Mutating a minibinder against a Verrucomicrobiota DUF2846 protein

The binder covers a surface of loops and neighbouring strands, with exposed valines, aromatic rings and a few charged side chains, on a DUF2846 domain-containing protein from a Verrucomicrobiota bacterium.

Target sequence: MKIHPALLTAFLGAALFGGCATGPSFESYSATLAPVKETEGRIWFYRPSKMFGAAVQPAVRLNEEKIGKAQPGSFFYADRPPGGYEVKCTTEWSDKCQLSLAAKDTKYIRLGMMVGVFVGHVIPKEVDEATALKELKKCKHITAEDGKAEK

Starting minibinder, 92 residues: GLSLEEKYDALAAIAYPVLSDDGPPFSDEEYEALLNDIKDVDKLSLEEKFEAMLDAFKKNGVLSDDQLERILSRAEGYMSAADVERIRRRLQ

Backbone model:
């Protein structure tokens, strides 16, 4: 059975997908950031650099506030006061992750692509720093939507 | 045939840009029902998954006529015009 030309073109043109981030590396970008404020914590959001699900780029919402998009191979951050937070991504389903943030905390949320019923899910999940830093090496910075997150 | 990931990527390319707004197309109860009703969903062909997806969207009143036509038009890049036309006529 032959692959449909449009589908074959999609595979052969993987390097041309518009879902890849093009900003600075995590190491370079984070080295230029001021320390988080004494009264806030920092939450890093990232999506691993996999081609599966590249068309699925939901909004990333933090307590319902849109702070960015789950773009493959990207990262961004939000600084927030201490408290409870919910990270939500909505595709065919609303996938949620709860986290507790203290002053001067640094937390990491992976935005992972998973199969579902039709188009699939982007599932936010808190991960430990060692895991996040390893995966972030393959990611590039994007500016958070509306500039609200990275203040 | 297409791999599992290729079927999801195709459906996402067809539908997600038209439906990429905030809420999910299904309530929690509707989504759980889909999971229970479509056993072996991963064994469906691309065309079968696409038709099931549109049936579910229409049943739940998610699609406007304009959105439906945009999705059907995009599907022509991934499946035969005959399959798309059959689905369009059935969904009238």
């Amino acid at each position: 059975m032959k692959i449909h030309p449009a589908l074959l073109t999609a595979f052969l043109g993987a390097a041309l997908f518009g879902g890849c981030a093009t900003g600075p590396s995590f190491e370079s970008y984070s080295a230029t950031l001021a320390p988080v404020k004494e009264t806030e914590g920092r939450i890093w959001f990232y999506r691993p650099s996999k081609m599966f699900g590249a068309a699925v780029q939901p909004a990333v919402r933090l307590n319902e506030e849109k702070i960015g998009k789950a773009q493959p191979g990207s990262f961004f951050y939000a600084d927030r006061p201490p408290g409870g937070y919910e990270v939500k991504c909505t595709t065919e389903w609303s996938d949620k992750c709860q986290l507790s943030l203290a002053a001067k905390d640094t937390k990491y949320i992976r935005l992972g692509m998973m199969v579902g019923v039709f188009v699939g899910h982007v599932i936010p999940k808190e991960v430990d720093e060692a895991t996040a830093l390893k995966e972030l090496k393959k990611c590039k910075h994007i500016t958070a939507e509306d500039g609200k997150a990275e203040k | 045939g297409l791999s599992l990931e290729e079927k999801y990527d195709a459906l996402a390319a067809i539908a997600y840009p038209v439906l990429s707004d905030d809420g999910p197309p299904f309530s929690d109860e509707e989504y759980e029902a889909l999971l229970n009703d479509i056993k072996d969903v991963d064994k469906l062909s691309l065309e079968e998954k696409f038709e099931a997806m549109l049936d579910a969207f229409k049943k739940n009143g998610v699609l406007s006529d304009d959105q439906l036509e945009r999705i059907l038009s995009r599907a022509e890049g991934y499946m035969s015009a005959a399959d798309v036309e059959r689905i369009r006529r059935r969904l009238q």

All structures and effects on binding here are computed, not measured. Each trial mutates the parent, the best design so far. Residues belong to the binder unless marked as the target's.

Trial 1. Glu5, Ala12 and Asp28 touch target Phe52, Val119 and Trp93, respectively. Is E5R+A12V+D28Y affinity-enhancing, affinity-reducing or affinity-neutral?

Result: Predicted to be strongly affinity-reducing. No reliable complex emerges, so the charge reversal cannot be separated from the added bulk.

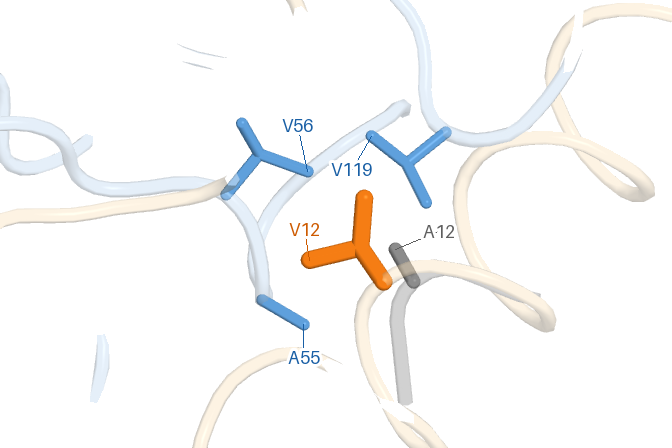
A12V overlaid on the parent's pose near target Ala55, Val56 and Val119, with the old side chain gray, the new orange and target residues blue. Each close-up shows one of several predicted models, with close polar atoms joined by dashes; the description keeps to bonds found in a majority of the models.

Trial 2. Leu4 has no steady partner, Glu5 meets target Phe52, and loop residue Pro24 rests on target Thr90 and Trp93. Is L4E+E5R+P24K an improvement or a regression?

Result: A large predicted regression, with uncertain docking. Flexible, charged lysine may poorly replace a proline ring against tryptophan, though Arg5 is also suspect.

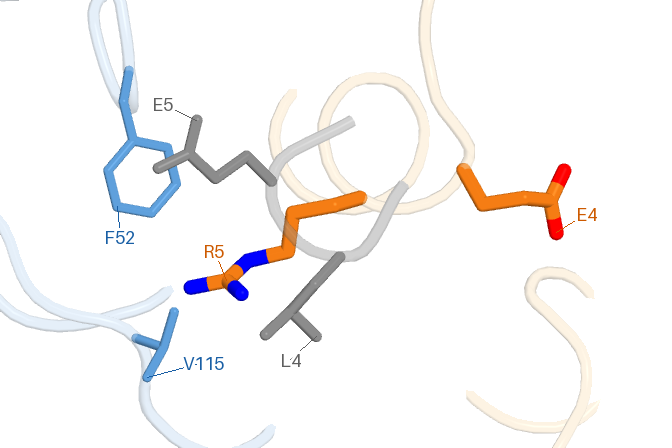
E5R and L4E overlaid near target Phe52 and Val115.

Trial 3. Tyr8 in helix 1 contacts target Phe52, Val115 and Phe118 and hydrogen-bonds to the target's Gly116 backbone. Gly77 grazes target Ala6; Leu2 and Glu6 lack steady partners. Does L2W+E6S+Y8H+G77I improve, impair or maintain binding?

Result: It is expected to impair binding severely, and the binder's placement is unresolved. Histidine may be too short to provide both tyrosine's packing and its hydrogen bond.

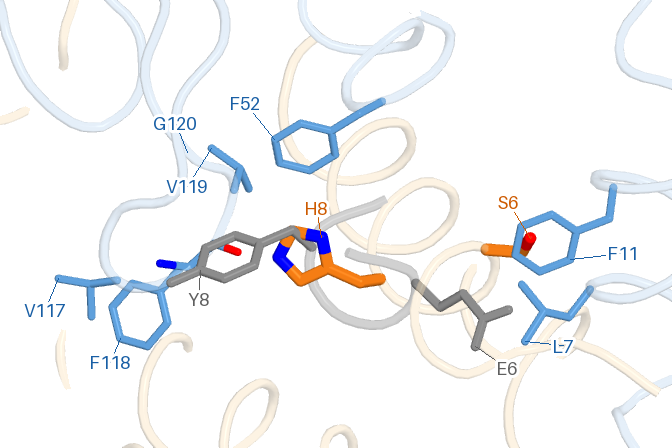
Y8H and E6S overlaid near target Phe52, Val117 and Phe118.

Trial 4. Tyr31 in helix 2 hydrogen-bonds to target Glu92 and His121 and lies against target Trp93. Glu5 meets target Phe52, Val41 meets target Val117, and Leu11 has no regular contact. How would you characterise E5D+L11M+Y31M+V41A?

Result: Very unfavourable: predicted binding suffers, with no dependable pose. Methionine lacks Tyr31's ring and hydroxyl, one plausible cause.

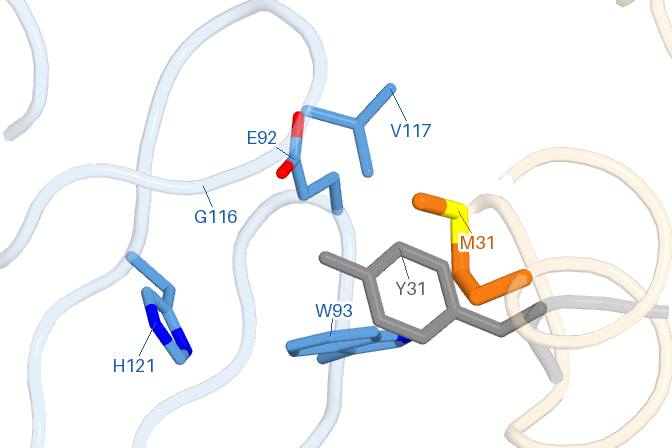
Y31M beside target Glu92, Trp93 and His121.

Trial 5. Tyr31 bonds to target Glu92 and His121, while Glu76 and Tyr78 in helix 4 lie outside the interface. Does binding drop with Y31F+E76L+Y78T?

Result: Yes, modelled binding drops steeply and docking becomes uncertain. Phenylalanine keeps the ring, which points to the missing hydroxyl, although the helix 4 changes could disturb the fold.

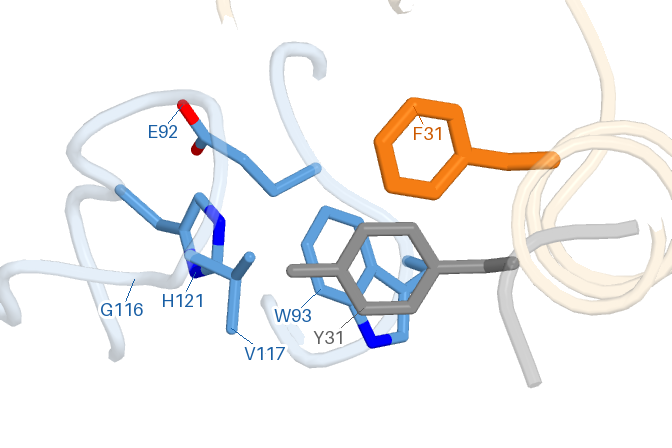
Y31F beside target Glu92, Trp93 and His121.

Trial 6. In helix 1, Asp9 touches target Phe52 and hydrogen-bonds to the target's Gly53 backbone, and Ala12 touches target Val119. Gly23 skims target Thr90. What happens to affinity with D9E+A12I+G23D?

Result: Predicted affinity rises, and this becomes the parent. All three positions keep their partners. Asp21 gains target Ala59 and Ala56 gains target Phe118, while Glu5 leaves target Phe52 and Tyr8 loses its backbone bond. Isoleucine may fill the nonpolar space by target Val119 better than alanine.

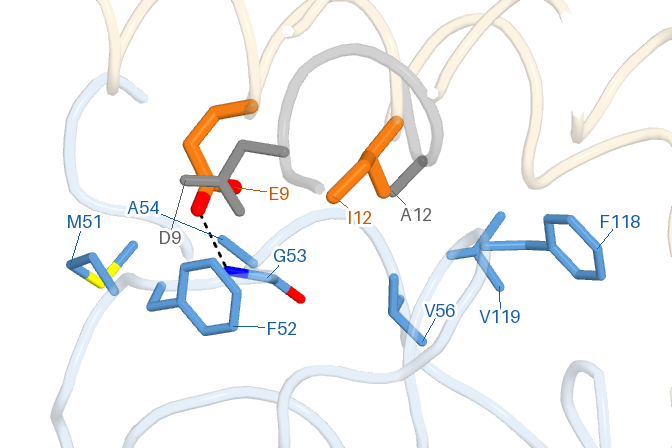
D9E and A12I with target Phe52, Gly53, Val56 and Val119.

Trial 7. Glu9 engages target Phe52 and Gly53. Asp28 and, faintly, Ser27 touch target Trp93, and Met53 in helix 3 meets target Phe118. How would you categorise E9F+S27H+D28W+M53Y?

Result: Strongly affinity-reducing in the prediction, with no trustworthy complex. Phenylalanine's side chain cannot hydrogen-bond to the target backbone, and the new rings may crowd the interface.

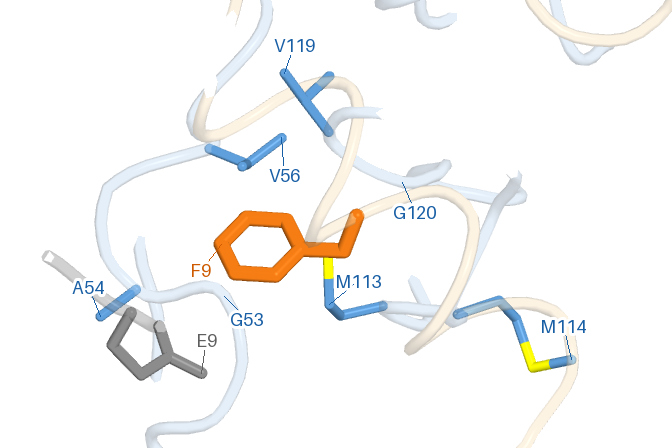
E9F overlaid near target Gly53, Ala54 and Val56.

Trial 8. Leu19 contacts target Thr91 and Val119, Pro24 and Pro25 cover target Thr90, Glu92 and Trp93, and Ala56 meets target Phe118. Is L19I+P24Q+P25I+A56E an improvement or a regression?

Result: A large computed regression, without a settled pose. Losing both prolines may loosen the loop, and Glu56 would put charge against a nonpolar ring.

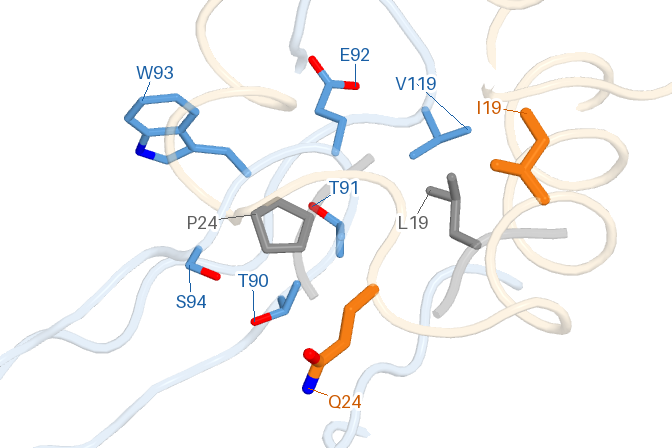
P24Q and L19I overlaid near target Thr90, Thr91 and Trp93.

Trial 9. Tyr16 in helix 1 lies on target Val56, Gln57 and Val119. Asp23 skims target Thr90, and Val41 now lacks a steady partner. Does Y16E+D23E+V41A improve, impair or maintain binding?

Result: It is predicted to impair binding greatly, leaving the contacts unclear. Glutamate is probably a poor substitute for an aromatic ring over two valines.

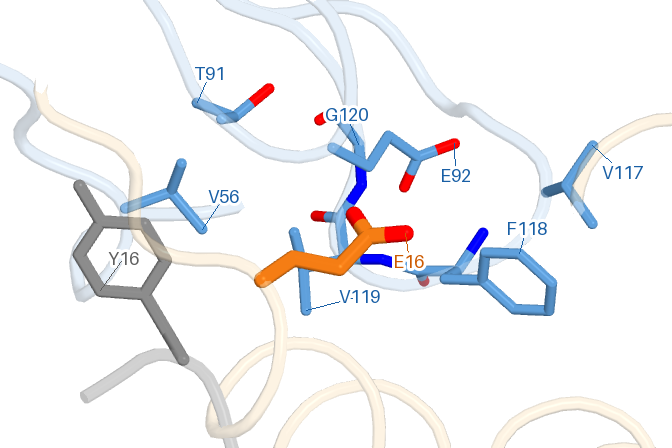
Y16E overlaid near target Val56, Thr91 and Val119.

Trial 10. Pro24 and, lightly, Ser20 touch target Thr90. Tyr31 bonds to target Glu92 and His121, and Met53 meets target Phe118. How would you characterise S20T+P24I+Y31F+M53Y?

Result: Very unfavourable for modelled binding, with no convincing placement. Tyr31's hydroxyl is again missing, but losing proline or enlarging residue 53 could also contribute.

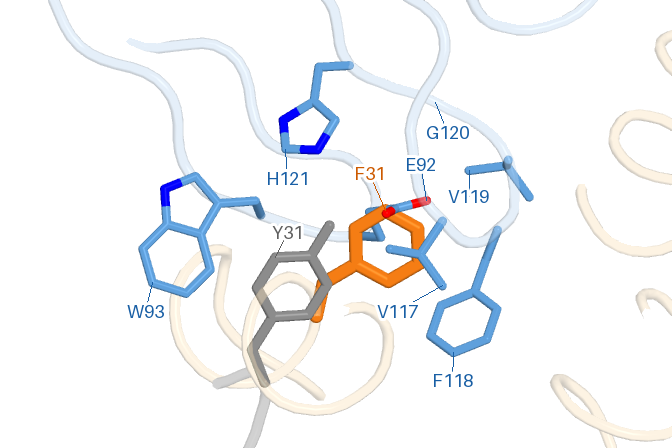
Y31F overlaid near target Glu92, Trp93 and His121.

Trial 11. Ile12, Pro25 and Leu35 contact target Val119, Glu92 and Val117, respectively. Does binding drop with I12L+P25D+L35F?

Result: Yes, predicted binding drops sharply, and no clear pose remains. Asp25 may repel target Glu92, while the two hydrophobic replacements may have unsuitable shapes.

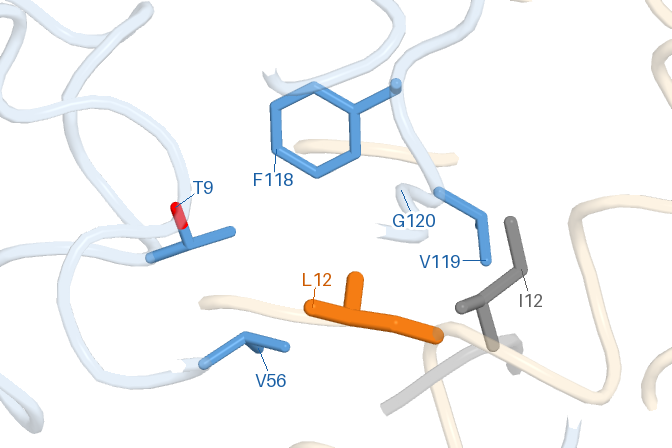
I12L beside target Val56, Phe118 and Val119.

Trial 12. Leu35 in helix 2 rests on target Val117; loop residue Val41 and helix 4's Ser73 make no lasting contact. What happens to affinity with L35A+V41M+S73E?

Result: Computed affinity rises, giving a new parent. Ala35 only grazes target Val117, but Met41 reaches target Val117 and Phe118, suggesting that its long, flexible chain takes over the packing. Glu73 stays clear. Glu5 regains target Phe52 and Tyr8 its backbone bond, while Tyr16 and Leu19 lose target Val119.

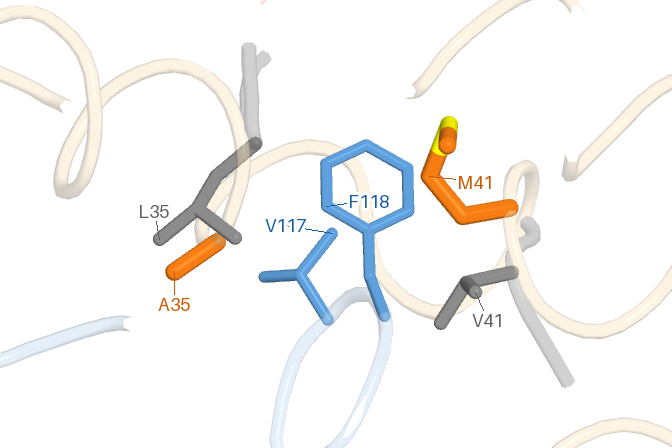
V41M and L35A beside target Val117 and Phe118.

Trial 13. Tyr16 touches target Val56 and Thr91 and hydrogen-bonds to the target's Gln57 backbone. Phe26 meets target Phe118, Ser20 skims target Thr90 and Thr91, and Ala35 grazes target Val117. How would you categorise Y16H+S20L+F26Y+A35F?

Result: Predicted to be strongly affinity-reducing, with docking unresolved. Histidine may fall short of the backbone, and Phe35 may crowd Met41.

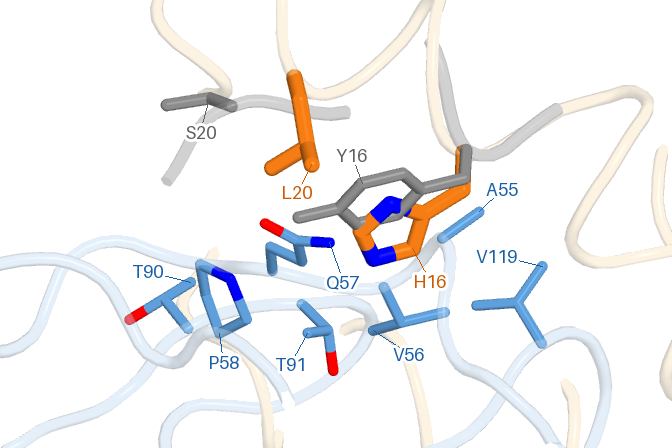
Y16H and S20L overlaid near target Val56, Gln57 and Thr91.

Trial 14. In helix 3, Lys49 hydrogen-bonds to the target's Val117 backbone and Ala52 brushes target Phe118. Arg70 and Met79 lie off the interface. Is K49A+A52L+R70E+M79L an improvement or a regression?

Result: A predicted improvement, carried forward as the parent. The lysine's bond disappears, and Ala49 and Leu52 only brush target Phe118. Ile38 gains that ring and Tyr16 regains target Val119, while Tyr8 loses packing against target Gly116 and Val117. Repacking may help, but the mutated residues' own contacts do not explain the gain.

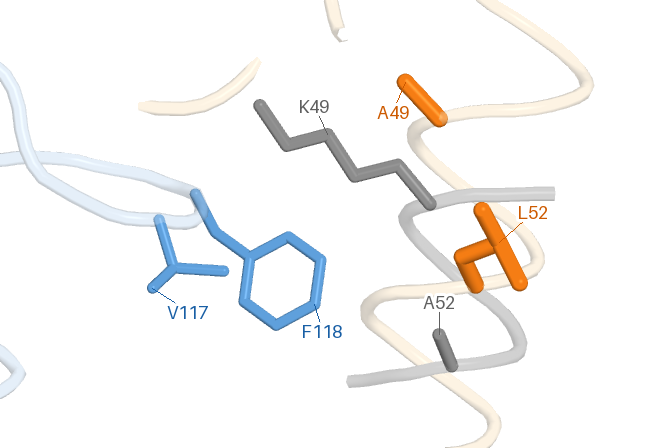
K49A and A52L beside target Val117 and Phe118.

Trial 15. Glu5 meets target Phe52, Glu6 has no steady partner, and Asp21 skims target Ala59, Arg61 and Thr90. Does E5R+E6D+D21N improve, impair or maintain binding?

Result: It is expected to impair binding severely. Arg5 keeps target Phe52 and Asn21 remains peripheral, but Tyr8 loses target Val115 and Tyr16 loses target Val119. Helix 1 may sit less snugly, and removing Asp21's charge may weaken attraction to target Arg61.

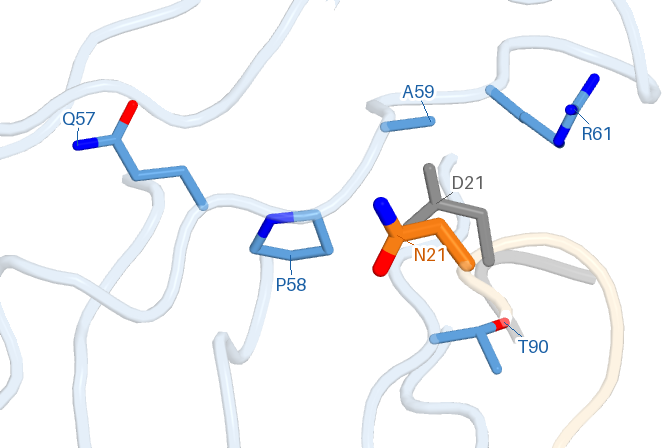
D21N near target Pro58, Ala59, Arg61 and Thr90.

Trial 16. Asp22 forms a salt bridge with target Arg61, which Asp21 skims. Pro24 rests on target Thr90 and Trp93, and Leu52 brushes target Phe118. How would you characterise D21V+D22Q+P24H+L52Y?

Result: Very unfavourable: computed binding suffers. All three mutated loop residues disengage, and Tyr31 loses target His121. Tyr52 and Phe57 gain packing against target Phe118, apparently too little to offset the lost salt bridge and loop contacts.

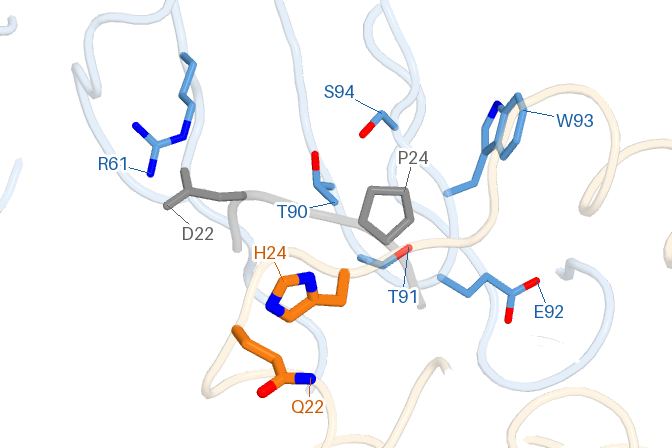
P24H and D22Q with target Arg61, Thr90 and Trp93.

Trial 17. Tyr31 hydrogen-bonds to the target's Glu92, His121 and Val117 backbone. Leu34 and Ala49 lightly touch target Phe118. Does binding drop with Y31F+L34M+A49K?

Result: Yes, predicted binding drops heavily. The binder shifts, none of the mutated residues holds a contact, and Glu5 and Tyr8 leave target Phe52. Earlier parents tolerate Lys49, so the lost hydroxyl seems the likelier cause, though Met34 is not excluded.

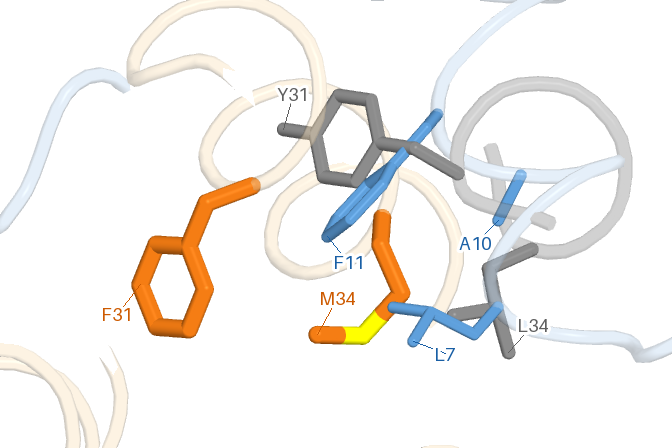
Y31F and L34M, with the parent overlaid on the new pose, near target Leu7, Ala10 and Phe11.

Trial 18. Tyr16 covers target Ala55, Val56, Thr91 and Val119 and bonds to the target's Gln57 backbone. Asp21 skims target Arg61, and Leu52 brushes target Phe118. What happens to affinity with Y16M+D21E+L52N?

Result: Modelled affinity falls steeply, with no reliable pose. Methionine is nonpolar but lacks tyrosine's flat ring and hydroxyl, and polar Asn52 may suit its surroundings poorly.

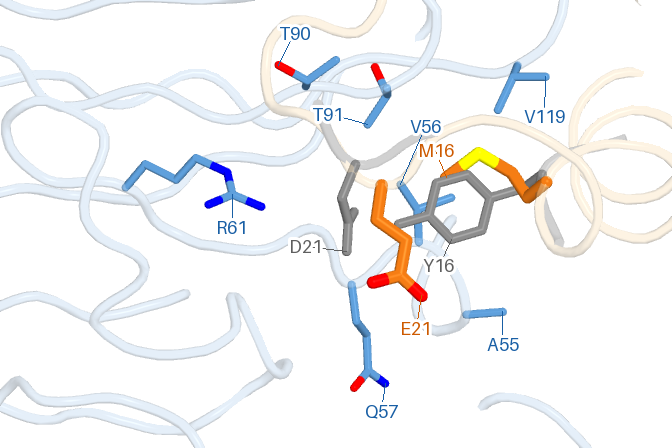
Y16M and D21E overlaid near target Val56, Gln57 and Arg61.

The best design comes from trial 14 and is predicted to bind far better than the start, with a confidently modelled interface. It carries D9E+A12I+G23D, L35A+V41M+S73E and K49A+A52L+R70E+M79L.

Final sequence: GLSLEEKYEALIAIAYPVLSDDDPPFSDEEYEALANDIKDMDKLSLEEAFELMLDAFKKNGVLSDDQLEEILERAEGYLSAADVERIRRRLQ

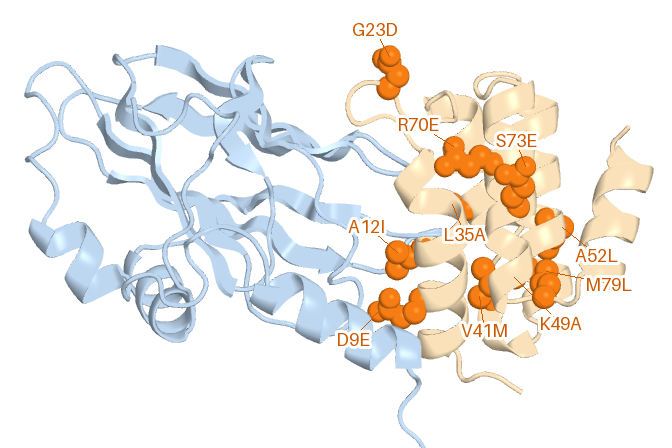
The final complex, with the target pale blue, the binder pale orange and side chains that differ from the start as orange spheres.

Because every trial combines mutations, preferences at single positions are inferences. The predictions favour nonpolar cover for the target's Val115 to Val119 loop. Tyr8, Leu11, Phe26, Ile38, Met53 and Ala56 surround target Phe118, while Ile12 spans target Val56 and Val119. They also favour tyrosines at 8, 16 and 31, which both pack and hydrogen-bond, an acidic residue at 9 for the target's Gly53 backbone, Asp22 opposite target Arg61, and prolines at 24 and 25 against target Thr90, Glu92 and Trp93. They argue against replacing those tyrosines or prolines, neutralising Asp21 and Asp22, placing arginine at 5, or putting aromatic side chains at 28, 35 or 53.